The target is a DUF1566 domain-containing protein from Gemmatimonas, or possibly one domain of it.

Target sequence: MSAIERVSQLRNTGVTTCTVVDLPSPGRGTSVVDQVVQGHGFRGIASEWIEVSAADAHAIVTTLLHRDLAYGTKLMSLAAASDLATPMFDAVPEPHTYFTNGDWTMNPSGNGEATLHGWNPISDATFDSGVVCLGDGRAAVFWIQDED

Starting binder, a 65-residue minibinder: MLKAEIPILISKYTYPGKIAMLYRVGNYNILVVAETEEEIEKIFKELLKKYIKRQERKEEKEEKQ

Here is the predicted structure of the unmutated complex.
């Protein structure tokens, strides 16, 4: 069972998007990120996209799999979340560039979690955040929409 | 004119030993979690200040281009 299929089964509160798509146009900038998310029915946020490191992207995905955004309810163990996050972008050819809509701080304990402080919504959900990974000719979208 | 909206408190959540407050400023959401409302106000002011400075820098870049 692929990581994408496992994510869909295990993160079953709210709405989870976990897809890999061919890039709609050449380029690696925020306009391409907008096109990718708009192809999923989300809205673009132009210059509000925040580029993050691979390590930060991993922490964001791990956090979003571990607990829901609305109530902090544990959905799976931190170890299980990390194990799902690790291969998540393997189907996207390198080099990778990662983007999020959120202002995330890496937790000071160094436990591979992060904390979301603010975000620019790309959906109508009360809470929504995720990672878009751009690579050579393909992109991946991991996105969580939670309600309170 | 591109003026920042007044912050609006959208929701308050109360848990054992902590409070979470969700604010909206224009289209931007800010979530603050702390043990007391006094701590939340302090943290919110700092997060809001950072957001405003980021928006001011973006406006300055656009004017220079």
């Amino acid at each position: 069972m692929s990581a994408i299929e496992r994510v869909s089964q295990l993160r079953n509160t709210g709405v989870t998007t976990c897809t890999v798509v061919d890039l709609p146009s050449p380029g690696r900038g925020t306009s391409v990120v907008d096109q990718v998310v708009q192809g999923h029915g989300f809205r673009g946020i132009a210059s509000e996209w925040i580029e993050v490191s691979a390590a930060d992207a991993h922490a964001i995905v791990t956090t979003l799999l571990h607990r829901d955004l609305a109530y902090g309810t544990k959905l799976m163990s931190l170890a299980a979340a990390s194990d799902l996050a690790t291969p998540m972008f393997d189907a996207v050819p390198e080099p990778h560039t990662y983007f999020t809509n959120g202002d995330w701080t890496m937790n000071p304990s160094g436990n591979g979690e992060a904390t979301l402080h603010g975000w620019n919504p790309i959906s109508d959900a009360t809470f929504d955040s995720g990672v878009v990974c751009l690579g050579d000719g393909r992109a991946a979208v991991f996105w969580i929409q939670d309600e309170d | 004119m591109l003026k920042a909206e007044i912050p609006i408190l959208i929701s308050k959540y109360t848990y054992p030993g902590k409070i979470a407050m969700l604010y909206r400023v224009g289209n931007y959401n800010i979530l603050v979690v702390a043990e007391t409302e006094e701590e939340i106000e302090k943290i919110f002011k700092e997060l809001l200040k950072k957001y405003i400075k980021r928006q001011e820098r973006k406006e300055e870049k656009e004017e220079k281009q």

The target's site includes a strand bearing His117, Gly118 and Trp119, the aromatic residues Tyr71 and Phe127, and the acidic Glu48, Asp103 and Asp148. The binder meets it with three strands and a helix, pairing its third strand with the target's backbone.

Nothing here was measured: structures and outcomes alike are computed predictions. Every mutation is made in the binder, and each design is compared with the baseline, the best design so far.

## Design 1: position 30

Might the Ile30 to His variant bind more poorly? Yes, far poorer binding is expected. Both residues only graze target His117 and Gly118, yet binder Tyr28 and Arg54 lose their bonds to target Asp103. Isoleucine suits strands and may help hold the third strand in shape.

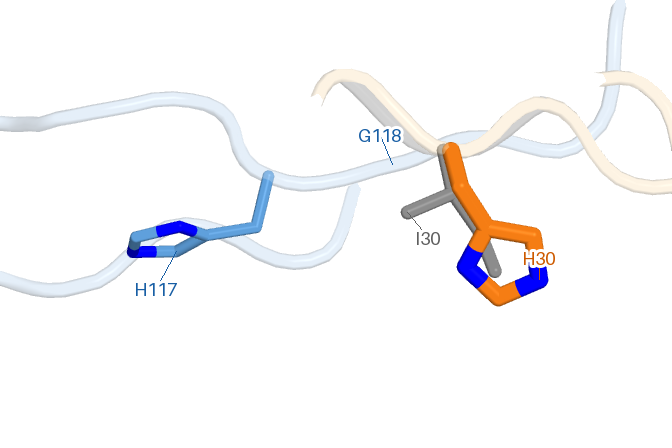
Ile30 to His near target His117 and Gly118, with the old side chain gray, the new one orange and target residues blue. Dashes in these pictures mark polar contacts in a single prediction; the discussion ignores those that don't recur across predictions.

## Design 2: position 58

Were the binder to carry Lys58 to Arg, how would it fare? Likely on par with the baseline. This helix position keeps its positive charge and its salt bridge to target Glu48, though it loses a hydrogen bond to the backbone of target Ser47.

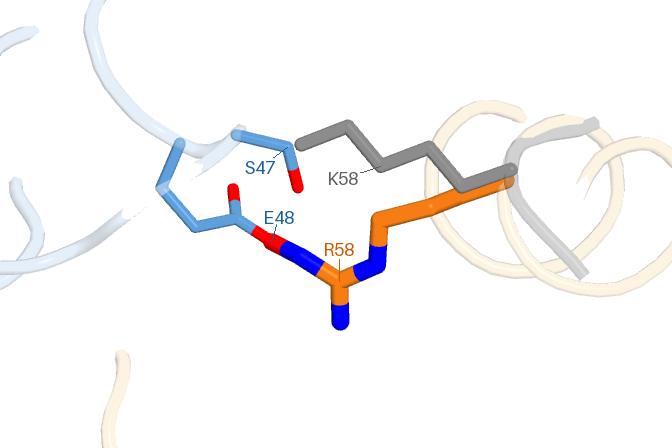
Lys58 to Arg beside target Ser47 and Glu48.

## Design 3: positions 11 and 13

What would you expect from Ser11 to Arg with Tyr13 to Lys? Roughly unchanged binding is predicted. On the first strand, Arg11 turns a glancing contact with target Asp148 into a salt bridge. Position 13 leaves target Phe127 and Asp148 to hydrogen-bond with target Tyr71. Gains and losses may cancel.

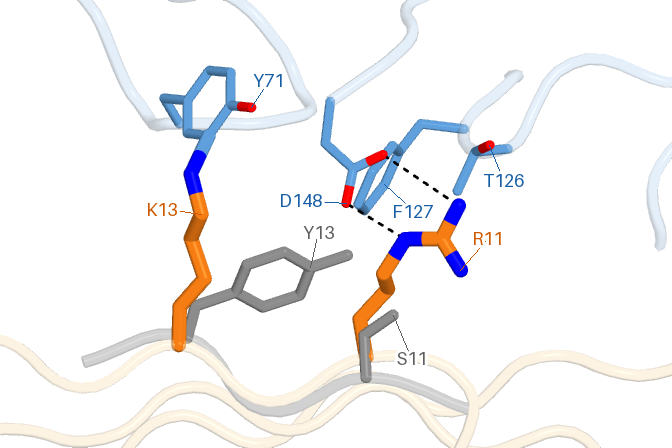
Ser11 to Arg and Tyr13 to Lys near target Tyr71, Phe127 and Asp148.

## Design 4: position 11

Is Ser11 to Asp positive, negative or null for affinity? Negative, by the prediction. A neutral side chain becomes a negative one close to target Asp148, and the two probably repel.

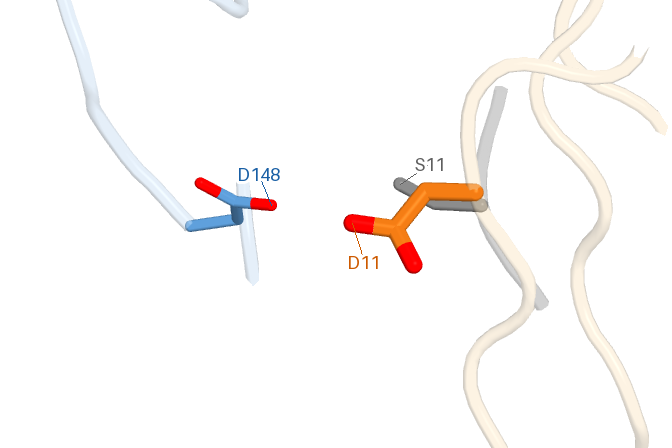
Ser11 to Asp near target Asp148.

## Design 5: position 28

Might Tyr28 to Ser weaken binding? Yes, it is expected to be far weaker. On the third strand, tyrosine lies against target Gly118, Trp119 and Asn120 and hydrogen-bonds to target Asp103. The variant has no reliably predicted arrangement on the target, suggesting that the ring is an anchor too large for serine to replace.

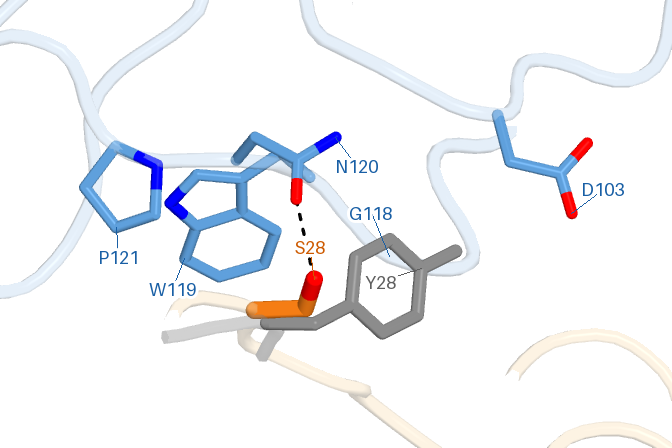
Tyr28 to Ser with target Asp103, Gly118, Trp119 and Asn120.

## Design 6: positions 36 and 54

How would a binder with Thr36 to Asn and Arg54 to Phe fare? Likely level with the baseline. Loop position 36 has no lasting target contact either way. In the helix, Phe54 gives up arginine's salt bridge to target Asp103, and binder Tyr28 loses its bond there too. Binder Lys50 takes over the bridge, perhaps compensating.

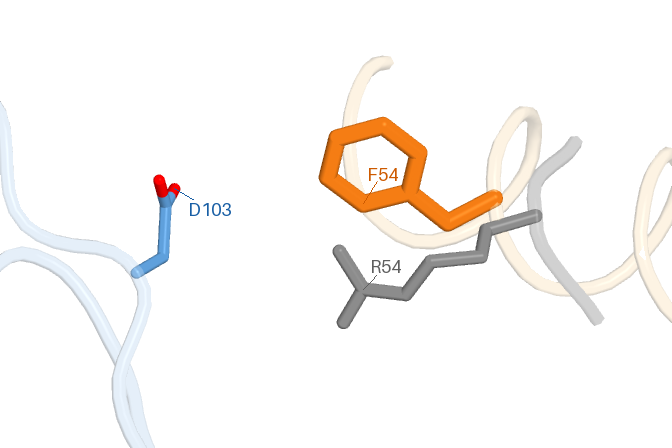
Arg54 to Phe near target Asp103.

## Design 7: positions 31 and 58

What would you expect from Leu31 to Asp with Lys58 to Met? Much weaker binding, probably. Asp31 keeps the backbone bond to target His117 and the contact with target Trp119, but loses target Phe127. Met58 rests against target Ser47 and Glu48 without lysine's polar bonds, and binder Tyr13 loses contacts too. A charge among aromatic rings is the likelier culprit, though neither mutation is tested alone.

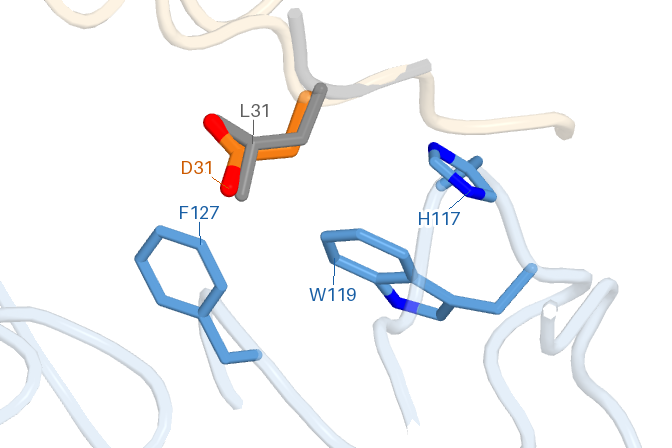
Leu31 to Asp with target His117, Trp119 and Phe127.

## Design 8: positions 22 and 55

Is Leu22 to Asn with Gln55 to Ser positive, negative or null for affinity? Strongly negative, most likely. Leu22, on the second strand, nestles against target Trp119 and Phe127, while the helix's Gln55 only brushes target Glu48. The variant cannot be placed with confidence. Losing hydrophobic packing is a plausible cause, but the two effects are not separated.

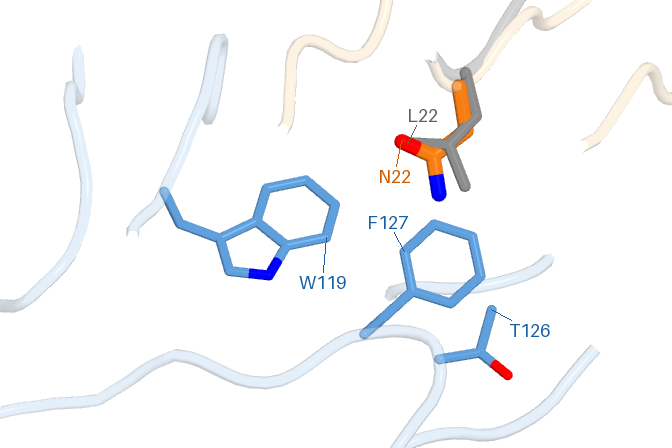
Leu22 to Asn with target Trp119 and Phe127.

## Design 9: positions 29 and 30

Might Asn29 to Ser with Ile30 to Thr bind more poorly? Yes, far poorer binding is predicted. Ser29 retains the backbone bond and packing with target Trp119, and Thr30 adds a hydrogen bond to the backbone of target His117. However, binder Tyr28, Leu31 and Leu47 each lose a contact with that target strand, suggesting that the pair loosens the fit.

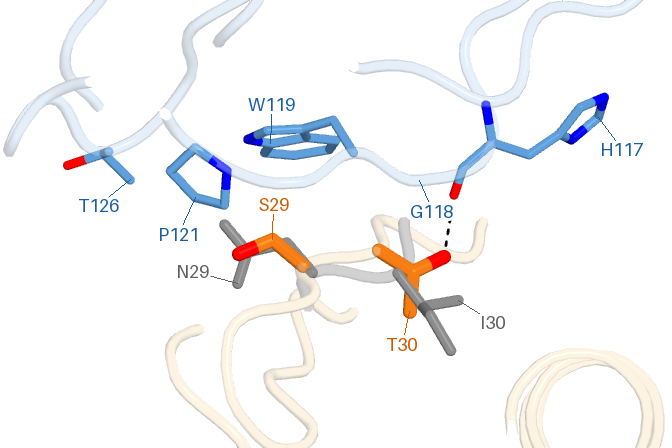
Asn29 to Ser and Ile30 to Thr along target His117, Gly118 and Trp119.

## Design 10: position 15

Were the binder to carry Tyr15 to Gln, how would it compare? Likely about even with the baseline. Glutamine lies against target Tyr71 as tyrosine does, so this first-strand position seems not to need a ring.

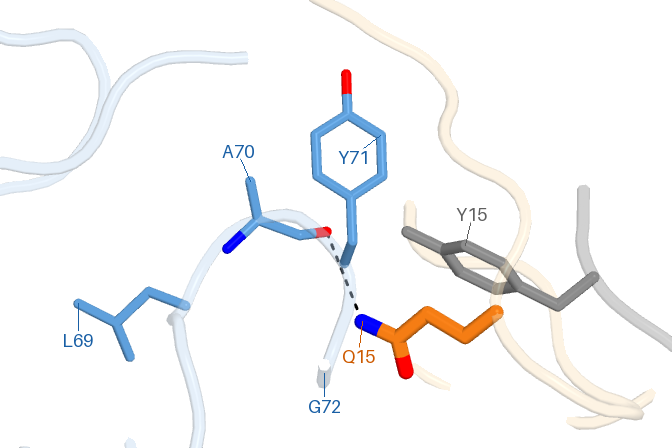
Tyr15 to Gln beside target Tyr71.

## Design 11: position 54

What would you expect from Arg54 to Phe alone? Little change in predicted binding. Phenylalanine just skims target Glu48. As in design 6, binder Tyr28 loses its bond to target Asp103 while binder Lys50 picks up the salt bridge, so that acid can apparently take either basic partner.

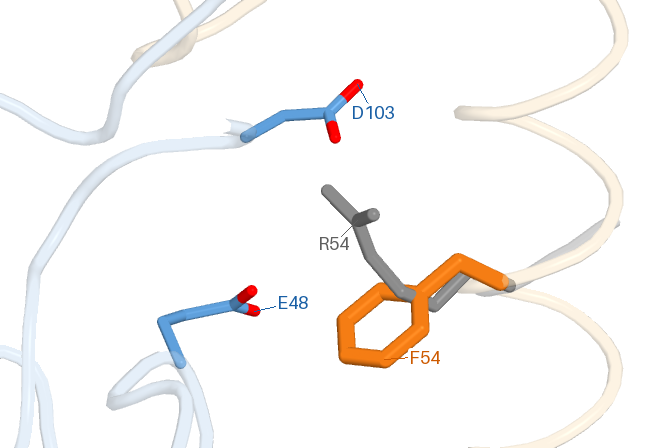
Arg54 to Phe near target Glu48 and Asp103.

## Design 12: positions 28 and 30

Is Tyr28 to Gln with Ile30 to Glu positive, negative or null for affinity? Very negative, most likely. Gln28 makes only light contacts in place of the ring's packing, and Glu30 stays at the fringe. Binder Leu31, Leu47 and Arg54 also lose contacts. Either mutation could be responsible, since both positions fare badly when changed singly.

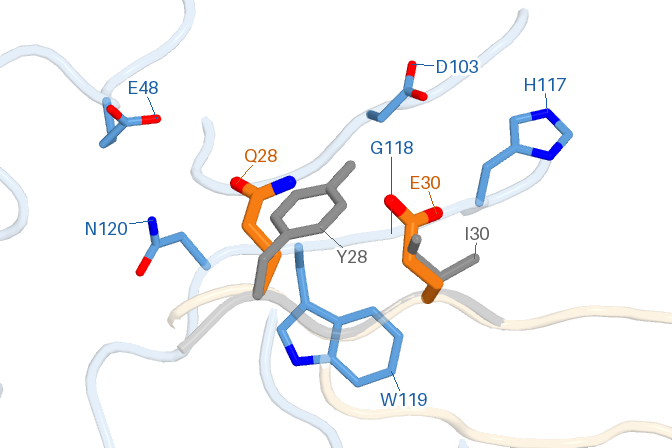
Tyr28 to Gln and Ile30 to Glu along target His117 to Asn120.

## Design 13: positions 11 and 15

Might Ser11 to Lys with Tyr15 to Arg bind more poorly? No; it is expected to bind better, and it becomes the baseline. Lys11 forms a salt bridge with target Asp148. Arg15 stays against target Tyr71 and adds hydrogen bonds to the backbone of target Leu69 and Ala70, whose carbonyl oxygens would suit arginine's donors. Binder Tyr13 shifts from target Asp148 to Ala70. Either mutation, or both, may supply the gain.

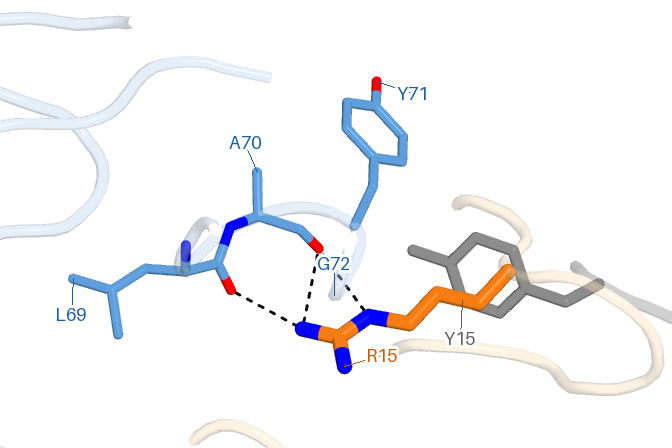
Tyr15 to Arg with target Leu69, Ala70 and Tyr71.

## Design 14: positions 28 and 30

How would Tyr28 to Ser with Ile30 to His fare against this baseline? Likely far worse. Ser28 scarcely reaches the target strand that tyrosine covers, His30 remains peripheral, and binder Gln55 and Lys58 lose hydrogen bonds. The improved first strand apparently cannot offset two mutations that are each damaging alone.

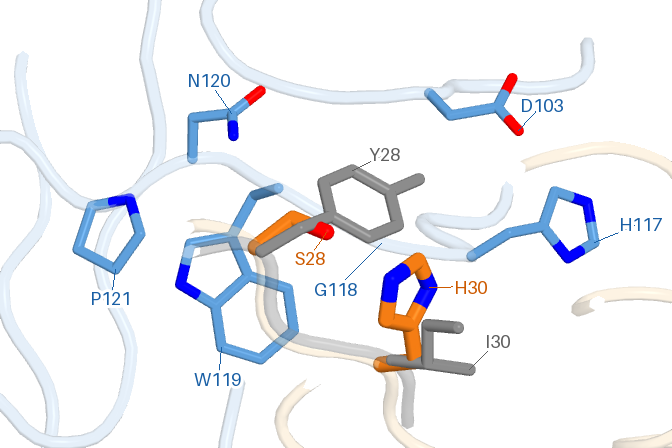
Tyr28 to Ser and Ile30 to His along target His117 to Pro121.

## Design 15: position 40

What would you expect from Ile40 to Val? Much the same binding, probably. This conservative change in the helix removes one carbon, and neither residue keeps in contact with the target.

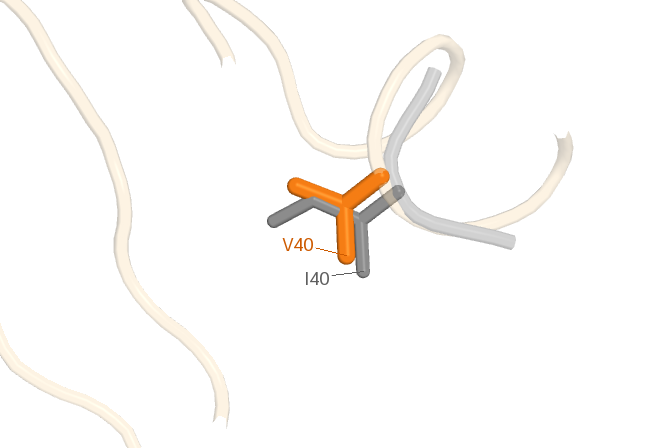
Ile40 to Val, with no target residue close enough to draw.

## Design 16: position 58

Is Lys58 to Leu positive, negative or null for affinity? Positive, by the prediction, and it joins Lys11 and Arg15 in the baseline. Leucine trades lysine's bonds to target Ser47 and Glu48 for packing against Ser47. Binder Arg54 moves from target Asp103 to the backbone of target Ser47, and binder Lys50 bridges to Asp103, which Tyr28 releases. Leucine may seat the helix in a way that favors this arrangement.

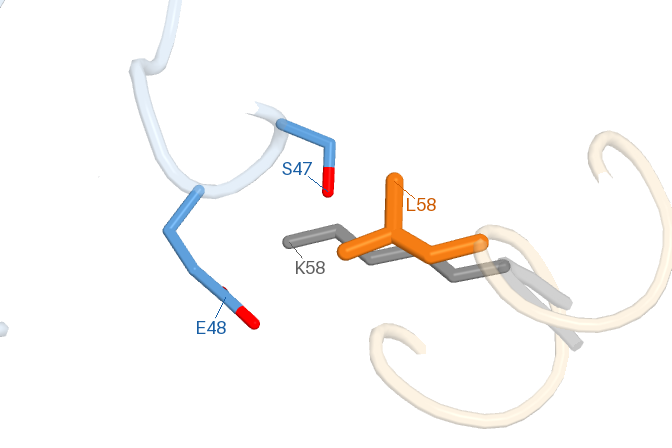
Lys58 to Leu beside target Ser47 and Glu48.

## Design 17: positions 31 and 61

Might Leu31 to Phe with Lys61 to Glu weaken binding? No; predicted binding is similar. Phe31 keeps leucine's contacts with target His117 and Trp119 and also reaches target Phe127, while binder Tyr13 swings back from target Ala70 to Asp148. Helix position 61 has no consistent target contact. The aromatic patch seems to accept a larger hydrophobic residue.

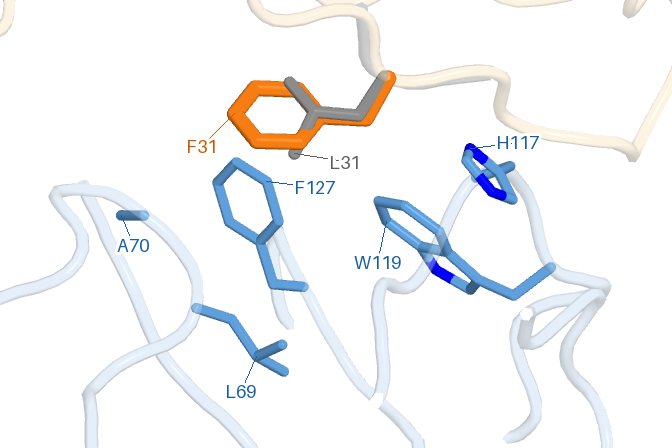
Leu31 to Phe with target His117, Trp119 and Phe127.

## Design 18: position 58

Were the binder to carry Leu58 to Ser, how would it fare? Likely worse than the baseline. Serine loses the contact with target Ser47, and the rearrangement reverses: binder Arg54 and Tyr28 return to target Asp103, which Lys50 leaves. This suggests that leucine contributes its nonpolar bulk, beyond simply removing a charge.

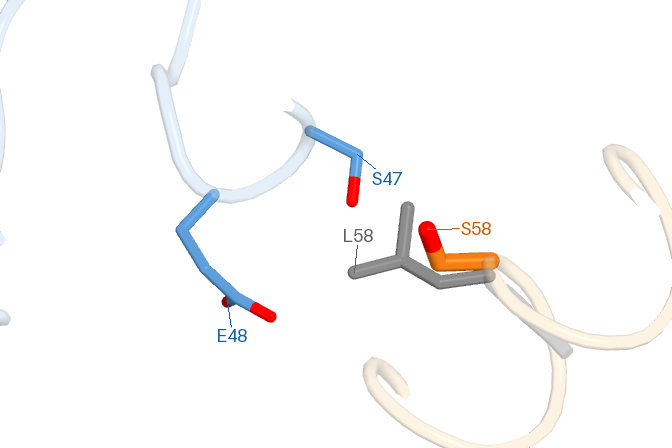
Leu58 to Ser near target Ser47 and Glu48.

## What the target wants

The best design is design 16, carrying Ser11 to Lys, Tyr15 to Arg and Lys58 to Leu. It is predicted to bind far better than the starting binder, with a confidently modelled interface.

Final sequence: MLKAEIPILIKKYTRPGKIAMLYRVGNYNILVVAETEEEIEKIFKELLKKYIKRQERLEEKEEKQ

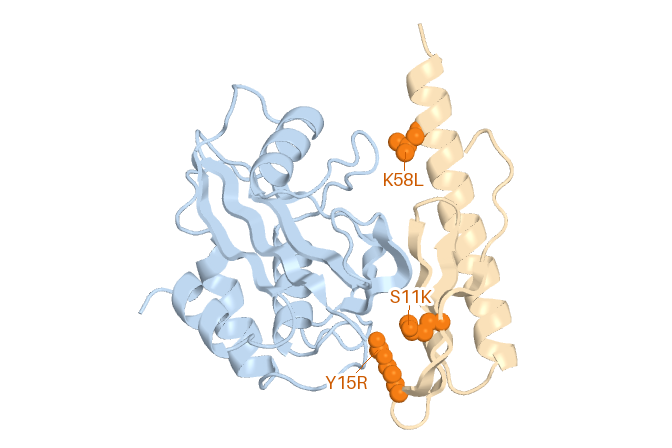
The whole final complex, with the target pale blue, the binder pale orange and the changed side chains as orange spheres.

At the center, the predictions favor keeping binder Tyr28 and Ile30, along with the backbone pairing of positions 29 and 31 to target Trp119 and His117. They favor hydrophobic side chains facing target Trp119 and Phe127: leucine at 22, and leucine or phenylalanine at 31.

On the first strand, they favor Lys11 opposite target Asp148 together with Arg15 at the Leu69 to Tyr71 loop of the target. On the helix, they favor leucine at 58 against target Ser47, while binder Lys50 or Arg54 can supply the positive partner for target Asp103.

The predictions argue against an acid at binder position 11, serine at 28 or 58, and histidine at 30, however little that position touches the target. Other polar replacements at 22 and 28 to 31 also look unfavorable, though that evidence comes from paired mutations.